# Mutating a minibinder against 2-phospho-L-lactate guanylyltransferase

The target was 2-phospho-L-lactate guanylyltransferase from Actinomycetota.

Target sequence: MLKYSFMPTLKIMSINQIDLQSLSGKHVILIPIRSFSESKSRLAKVLDPPARTRFMVACATTVIEAAGATPIAIVTSDPDVREFAAHKDILVIEDVGTGLNAAVQHAFNLLRQAGVSHLTIAHSDLPLAKDLSVLIKDGEFTIVPDRKYDGTNVMSLPTKDYFQFSYGPMSFRRHLKEATRLNLKITVDENPDLSVDIDTPQDYRELTVGQKFTNFDSSKSSGENRTR

Starting binder sequence: MTVAERLREAHRKLQKLWKRAERFLELFAKGEASEDEKIAIKRLIYLYYVYGHNNKGDFEALNTAEAFRIIDEIYELIAKFDTWEDITAQ

Predicted complex (target, then binder):
């Protein structure tokens, strides 16, 4: 027989507020994930929809593992991503905006208000990611560009000042400009494990030909070296 | 000129170079930059955003040997971009 008492005033704190308060004073890794199935349309040429989903889940898992012991939050509005995060006991921040910048900005503001002192934002499509904690320099700004020095794969920054996120084409330069405006100490990290993101069929082929990552293209029946 | 005066002059020119380098950053993003262009762009970012910014442009605090090395690197970089601008202007 269950025993309980009703204490309505004790229920004024939401579960999300309690979870966010547990992060106060900590460094947090934020991973924005819009969807496993509706991204990377250019990979449709090499991966059918189920394979593309499995690839994106594998990438996100790699990035989560690269966080090590650092607390993780995922910002998303997608039910499948929420379920994925729940199975891993990862905090979910609801994405209430339109697009990546709104999602990251919303999550940054919530985590800052909860007392998180340093935030590292990592994209979920980094299949070679190994260790995000090496980027965390308390009070300093570290940025990992993509290989083209155009976009931003990982960014690690203090939360004491409002930071304006500007993901998209040329975001590497825009984020450097924002960090300069805030007078943050800047490091540009060229970590090869973190600078590889997968956007094109060529990127995917280079990743899988080197046997650096599982090949999800089922039309390639061999799981081993195909060059002879 | 003193080492400090030479470094201040090099620093001013480094600050102006960023604006001139913008089109090469665009070539980099398109995958059309040569390896030499990529190296130069990364070096410019280091000297401007990492070294110069973090030291607030206080290149004068360097020891003499390091100051001359930084001066030489800045002018070598400027010459590379000047050469590339001349080629691409044709």
């Amino acid at each position: 027989m269950l025993k309980y008492s009703f204490m309505p005033t004790l229920k004024i704190m939401s579960i999300n507020q309690i979870d966010l308060q547990s992060l106060s004073g900590k460094h947090v890794i934020l991973i924005p994930i819009r969807s496993f199935s509706e991204s990377k349309s250019r990979l449709a040429k090499v991966l059918d929809p189920p394979a593309r989903t499995r690839f994106m889940v594998a990438c996100a898992t790699t990035v989560i593992e690269a966080a090590g012991a650092t607390p993780i939050a995922i910002v998303t509005s997608d039910p499948d991503v929420r379920e994925f995060a729940a199975h891993k006991d990862i905090l979910v921040i609801e994405d209430v905006g339109t697009g990546l910048n709104a999602a990251v900005q919303h999550a940054f503001n919530l985590l800052r208000q909860a007392g998180v002192s340093h935030l590292t934002i990592a994209h979920s499509d980094l299949p070679l990611a190994k260790d995000l904690s090496v980027l965390i320099k308390d009070g300093e700004f570290t940025i990992v560009p993509d290989r083209k020095y155009d976009g931003t794969n990982v960014m690690s920054l203090p939360t004491k000042d409002y930071f304006q996120f500007s993901y998209g084409p040329m975001s590497f330069r825009r984020h450097l400009k924002e960090a300069t405006r805030l007078n943050l100490k800047i490091t540009v990290d060229e970590n090869p494990d973190l600078s590889v993101d997968i956007d094109t069929p060529q990127d995917y082929r280079e990743l899988t030909v080197g046997q650096k990552f599982t090949n999800f293209d089922s039309s390639k029946s061999s799981g081993e070296n195909r060059t002879r | 000129m003193t080492v400090a005066e030479r470094l201040r002059e090099a620093h001013r020119k480094l600050q102006k170079l960023w604006k001139r380098a913008e089109r090469f950053l665009e070539l980099f993003a398109k995958g059309e930059a040569s390896e030499d262009e990529k190296i130069a762009i990364k070096r410019l970012i280091y000297l401007y955003y990492v070294y110069g910014h973090n030291n607030k442009g206080d290149f004068e605090a360097l020891n003499t040997a390091e100051a001359f090395r930084i001066i030489d690197e800045i002018y070598e970089l400027i010459a590379k971009f000047d050469t590339w601008e001349d080629i691409t202007a044709q």

Every structure and outcome described here was predicted by computation, and none was measured.

1. The first variant changed K to L at position 56, in the binder's second helix, and it ranked far lower than the starting design, which remained the baseline. K56 had only grazed the target's N183, yet with leucine the binder could no longer be placed reliably on the target. A polar side chain may suit this edge of the site, although so light a contact hardly explains so large a drop.

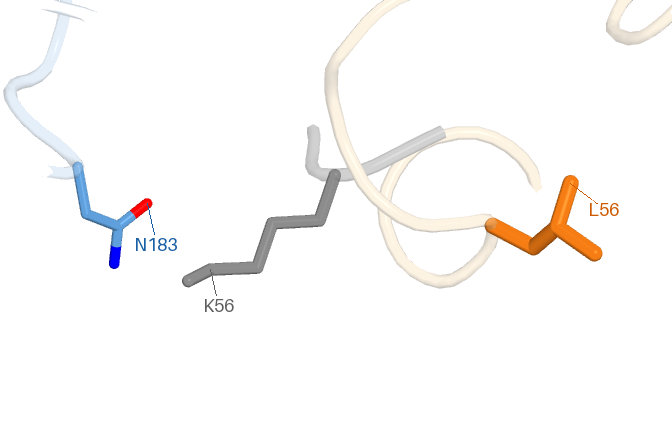
K to L at position 56 near target N183, with the variant laid onto the earlier pose, the old side chain in gray, the new one in orange and the target's residues in blue. The close-ups each come from a single predicted structure, whose polar contacts are dashed; only those that persist from model to model count as bonds in the text.

2. Two mutations in the second helix came together, K to E at position 42 and I to L at position 45, and the modelled interface deteriorated sharply. K42 had rested against the target's Y149, and I45 against Y149 and F172. The variant had no dependable binding mode. A reversed charge and a differently branched side chain could each have disturbed the fit against these rings, and this variant could not separate them.

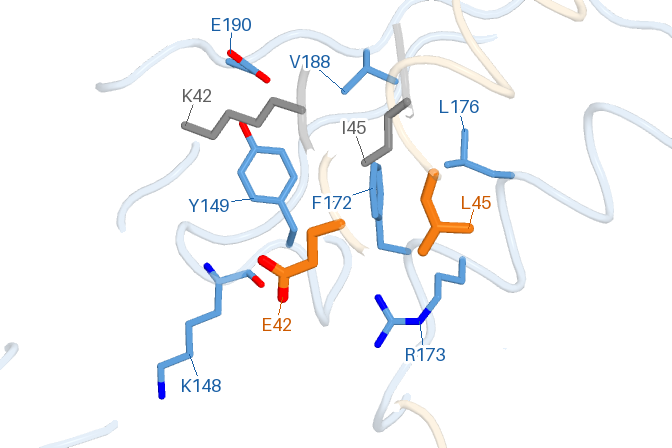
K to E at position 42 and I to L at position 45, with target residues including K148, Y149, F172 and R173.

3. Changing K to Y at position 42 gave a variant that ranked worse than the baseline. The lysine had lain against the target's Y149, but the tyrosine yielded no trustworthy arrangement of the two proteins. One ring beside another can look attractive, but this spot may favor lysine's flexible chain and positive tip.

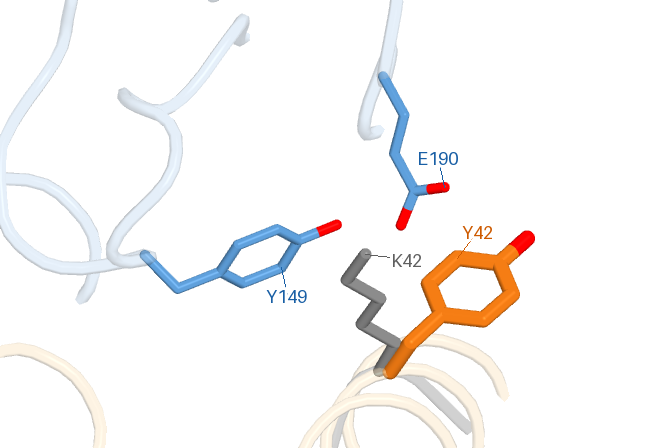
K to Y at position 42, laid onto the earlier pose beside target Y149 and E190.

4. In the binder's first helix, E to K at position 26 ranked lower. E26 had made no lasting contact with the target, so no specific lost interaction accounts for the uncertain docking that followed. Added positive charge in the neighborhood of the target's R173 is one possible cause.

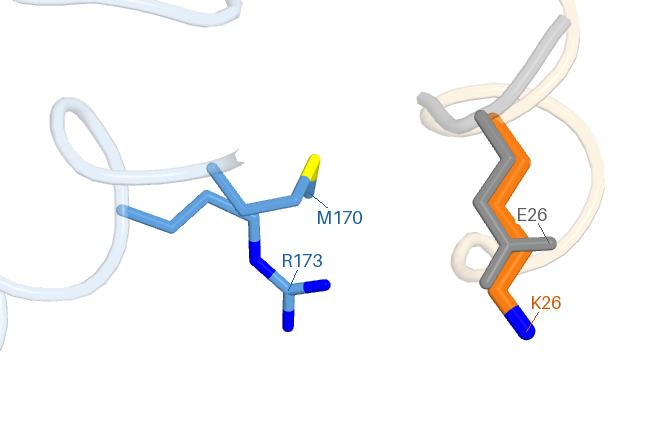
E to K at position 26, with target M170 and R173.

5. Back in the second helix, N to L at position 54 was expected to reduce affinity greatly. N54 had leaned on the target's K185 and made a hydrogen bond to the backbone of I186, in a target strand. Leucine is similar in size but has no side-chain hydrogen-bonding groups, which may be why the prediction failed to settle on a complex.

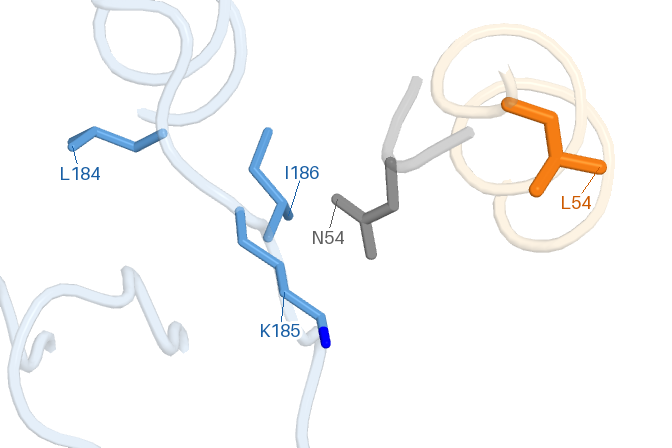
N to L at position 54, laid onto the earlier pose next to target L184, K185 and I186.

6. The next variant put a different residue at the same spot, N to Y at position 54, and ranked far worse. The binder's placement again became unreliable. Tyrosine can form hydrogen bonds, but its hydroxyl sits at the far end of a bulky ring. The backbone of the target's I186 seemed to call for a polar group at asparagine's reach.

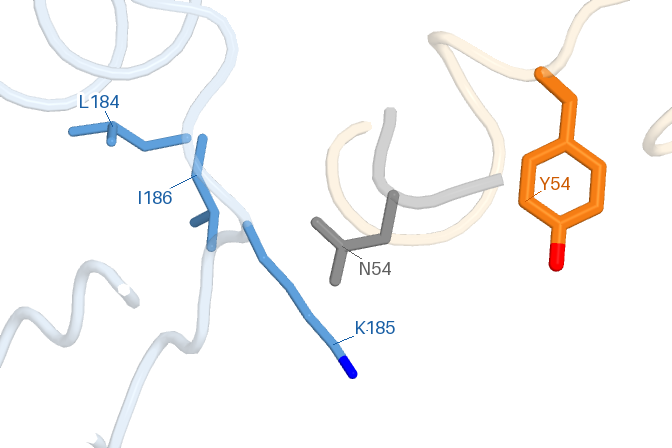
N to Y at position 54, laid onto the earlier pose next to target L184, K185 and I186.

7. With L to E at position 25, in the first helix, the ranking was essentially unchanged, and the mutation was not kept. L25 had pressed against the target's R173, and the glutamate formed a salt bridge with it instead. Arginine offers both a hydrocarbon stem and a charged tip, and trading one kind of contact for the other apparently came out even.

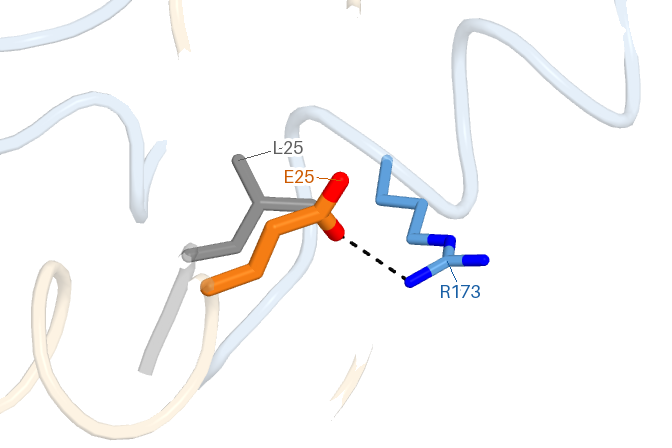
L to E at position 25, with target R173.

8. One turn earlier in that helix, E to S at position 22 made the modelled interface deteriorate. E22 had formed a salt bridge with the target's R173, which short, neutral serine cannot reproduce. The variant lacked a well-defined position on the target, suggesting that this charge pair helped to hold the starting pose.

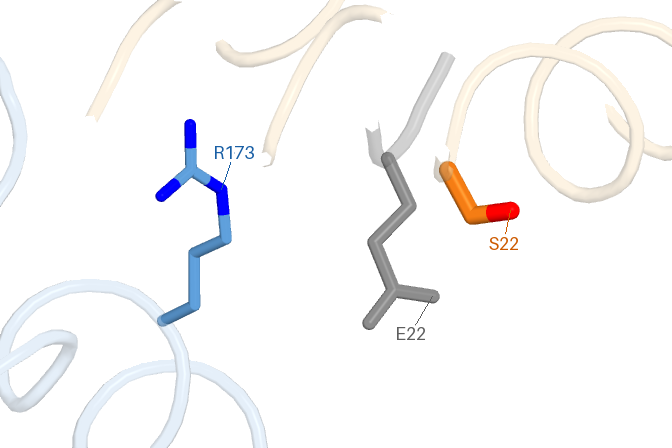
E to S at position 22, with target R173.

9. Changing Y to L at position 48, in the second helix, ranked far higher, and this variant became the baseline. Neither side chain touched the target consistently, but the binder shifted its pose. In the first helix, L25 left the target's R173, and F28 left K148 and Y149. In the second, I39 gained a contact with the target's K148, and R43 with Y149 and E190. The benefit was presumably indirect: a smaller side chain may have changed how the binder's helices fitted together, letting the second carry more of the interface.

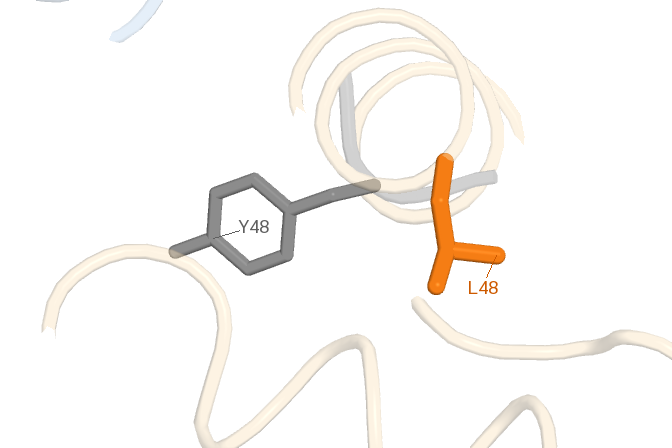
Y to L at position 48, with no target residue close enough to be drawn.

10. Near the start of the second helix, I to D at position 39 ranked far below the new baseline. I39 had nestled against the target's K148 and Y149, whereas aspartate held on to neither. The pose moved, and although the binder's I45 picked up target F172, R43 lost its contact with Y149 and its salt bridge with E190. A nearby lysine did not make an acid welcome, probably because this spot needed nonpolar surface to cover the lysine's stem and the tyrosine's ring.

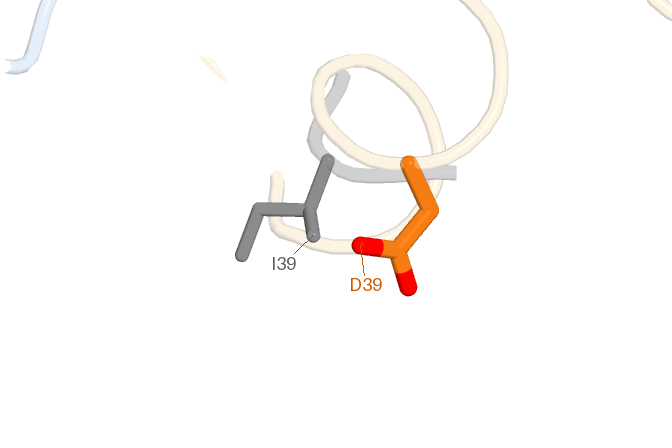
I to D at position 39, with the old binder laid onto the new pose and no target residue close enough to be drawn.

11. On its own, K to E at position 42 was expected to reduce affinity. K42 had been touching the target's Y149 and hydrogen bonding to the backbone of K148. Glutamate kept the Y149 contact and made a salt bridge with target R173, but lost the backbone bond. Elsewhere, the binder's Y46 turned from R173 toward target V188 and E190, E22 lost its salt bridge with R173, and R43 no longer lay against E190. The new charge pair did not make up for these changes, perhaps because lysine can donate a hydrogen bond to a backbone carbonyl and charged glutamate cannot.

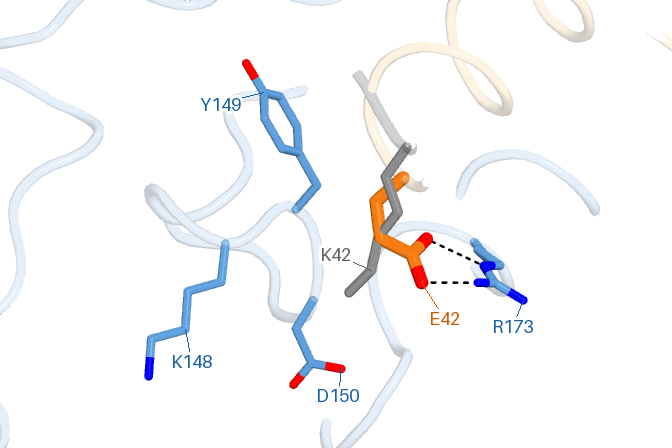
K to E at position 42, with target K148, Y149, D150 and R173.

12. A variant combining V to Y at position 50 with N to S at position 54 ranked far lower. V50 had sat against the target's hydrophobic L176 and I186, while N54 had touched K185 and I186 and bonded to the latter's backbone. No reliable complex emerged. Tyrosine may have been too large for the valine's space, or serine too short to reach the strand, or both.

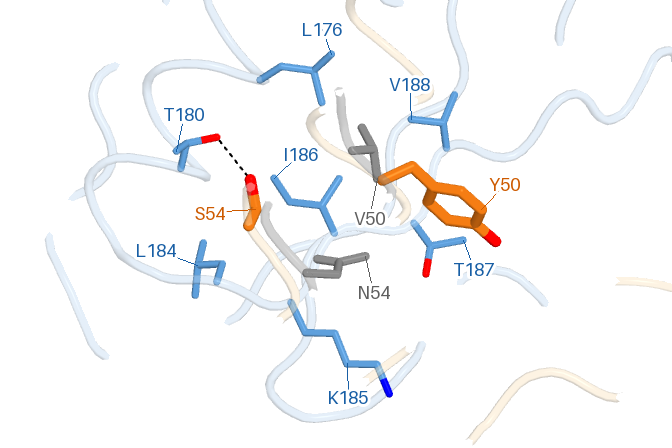
V to Y at position 50 and N to S at position 54, with target residues including L176, K185, I186 and V188.

13. Next came N to E at position 54 together with K to R at position 56, and the modelled interface deteriorated badly. In the baseline, N54 had held the backbone of the target's I186, and K56 had made a hydrogen bond to N183. The variant's docking was too uncertain to show what replaced them. Neither mutation could be blamed alone, although every variant lacking N54 had fared very poorly.

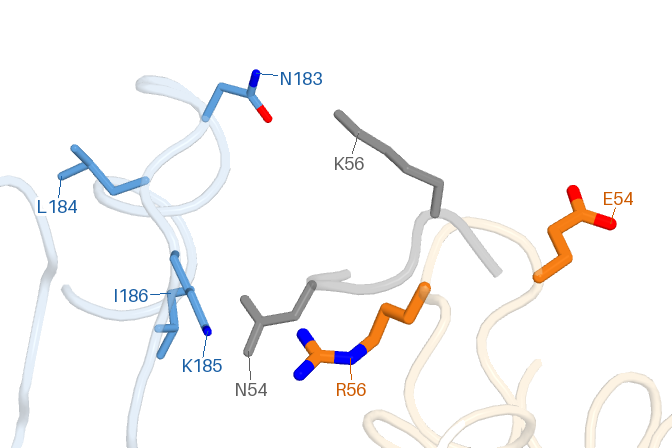
N to E at position 54 and K to R at position 56, laid onto the earlier pose beside target N183, L184, K185 and I186.

14. In the middle of the second helix, Y to E at position 46 ranked better and was carried into the baseline. Y46 had contacted F172, R173 and L176 on a target helix. Glutamate kept those contacts and added a salt bridge with R173, while the binder's E22 gave up its own. The binder's K42 also paired with target D150, and H53 gained a contact with N183. The new charge pair may have helped, as may the removal of a tyrosine that fitted imperfectly.

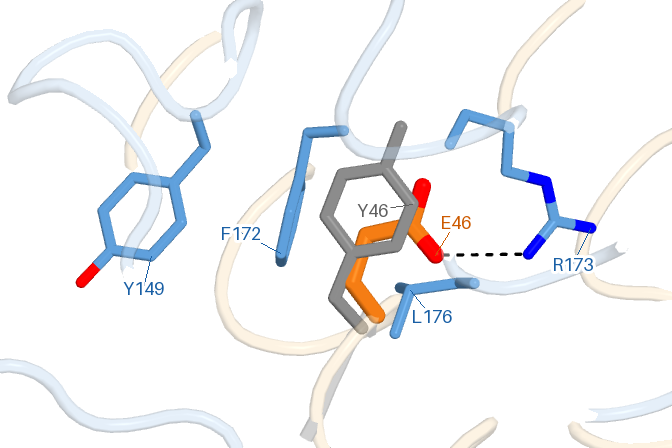
Y to E at position 46, with target Y149, F172, R173 and L176.

15. The mutation of L to E at position 44, also in the second helix, was expected to enhance affinity, and it too joined the baseline. Neither residue made steady contact with the target. The differences appeared elsewhere: D82, in the binder's third helix, formed salt bridges with target R173 and K177, and E22 lost one with K177. A subtle adjustment of the binder's helices could be responsible, but the contacts do not show how position 44 would cause it.

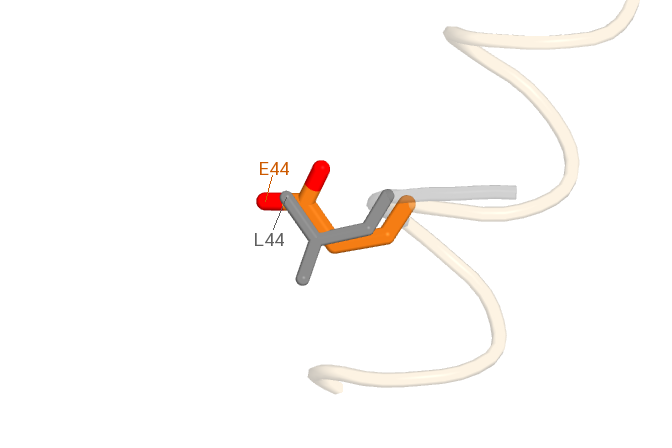
L to E at position 44, with no target residue close enough to be drawn.

16. Swapping H to D at position 53 left the ranking about level, so the baseline kept its histidine. H53 had touched the target's T180, N183 and I186 and made a hydrogen bond to the backbone of L184. The smaller aspartate engaged only T180, lying against it and hydrogen bonding to it. That new bond may have offset the loss of the broader contact.

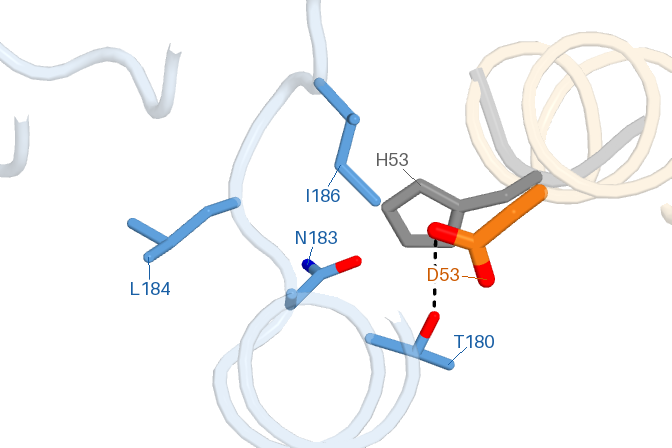
H to D at position 53, with target T180, N183, L184 and I186.

17. Pairing L to D at position 47 with H to F at position 53 ranked far worse. L47 had covered the target's V188, and H53 had made its backbone bond to L184. The variant could not be positioned with any certainty. An acid facing a nonpolar valine and a ring unable to hydrogen bond are both plausible causes, and neither was tested alone.

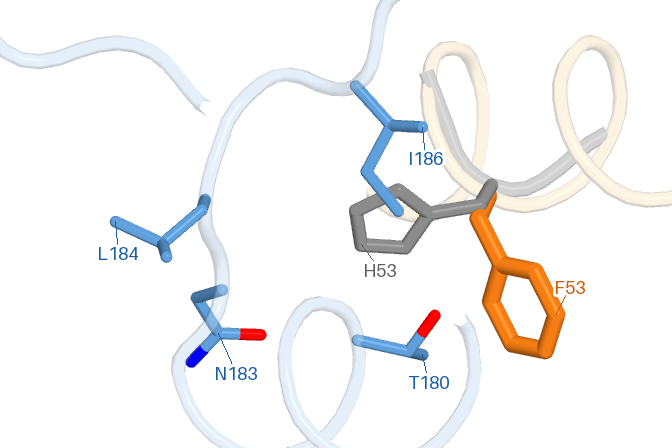
H to F at position 53, with target T180, N183, L184 and I186.

18. With E to F at position 46 and E to I at position 85, the modelled interface improved, and both mutations were kept. F46 gave up the salt bridge with the target's R173 but still touched F172, R173 and L176, and added Y149. In the third helix, E85 had touched target M170, whereas I85 lay against R173. The binder's K42 exchanged its salt bridge with target D150 for hydrogen bonds to the backbone of K148 and Y149, and R43 came to rest against E190. Better nonpolar packing around the arginine is a reasonable reading, although the credit cannot be divided between the mutations. An acid at position 46 was evidently not essential.

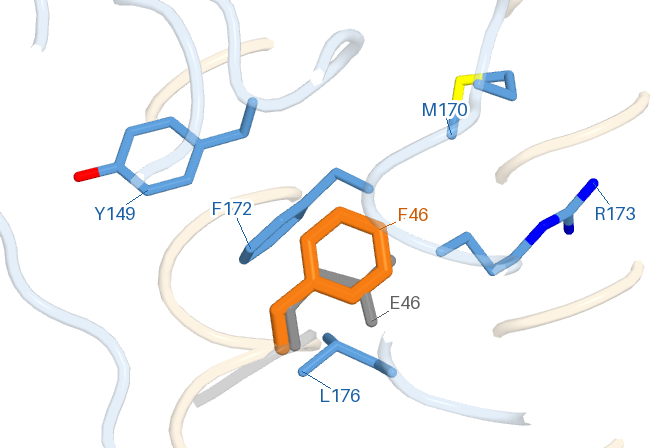
E to F at position 46, with target Y149, M170, F172, R173 and L176.

That last variant was the best overall, ranking far higher than the starting design, with a confidently predicted interface. Relative to the start, it carried L to E at position 44, Y to F at position 46, Y to L at position 48 and E to I at position 85.

Final binder sequence: MTVAERLREAHRKLQKLWKRAERFLELFAKGEASEDEKIAIKREIFLLYVYGHNNKGDFEALNTAEAFRIIDEIYELIAKFDTWIDITAQ

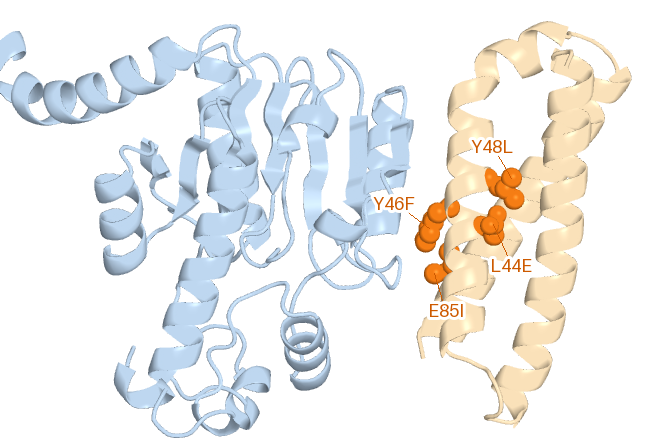
The whole final complex, with the target in pale blue, the binder in pale orange and the side chains that differ from the start as orange spheres.

For this target, the predictions favored a binder whose second helix carried most of the interface. At one end, they favored nonpolar I39 against the target's K148 and Y149, K42 bonding to that loop's backbone, and R43 pairing with target E190. In the middle, the best design had hydrophobic F46 among the target's Y149, F172, R173 and L176, with L47 on V188 and compact V50 against L176 and I186. At the other end, polar side chains made the hydrogen bonds: Y49 to the target's T180, H53 to the backbone of L184, and N54 to the backbone of I186. Aspartate was tolerated at position 53, but no variant did well without N54.

From the third helix, the favored design met the target's R173 with acidic D82 and D86 and nonpolar I85, and D82 also paired with K177. Positions without steady target contact mattered too, with leucine preferred to tyrosine at 48 and glutamate to leucine at 44. The predictions argued against aspartate at 39, glutamate or tyrosine at 42, leucine at 56 and replacing the asparagine at 54. They also gave no reason to chase salt bridges with R173 for their own sake, since adding one ranked higher, level or lower depending on where it went and what it displaced.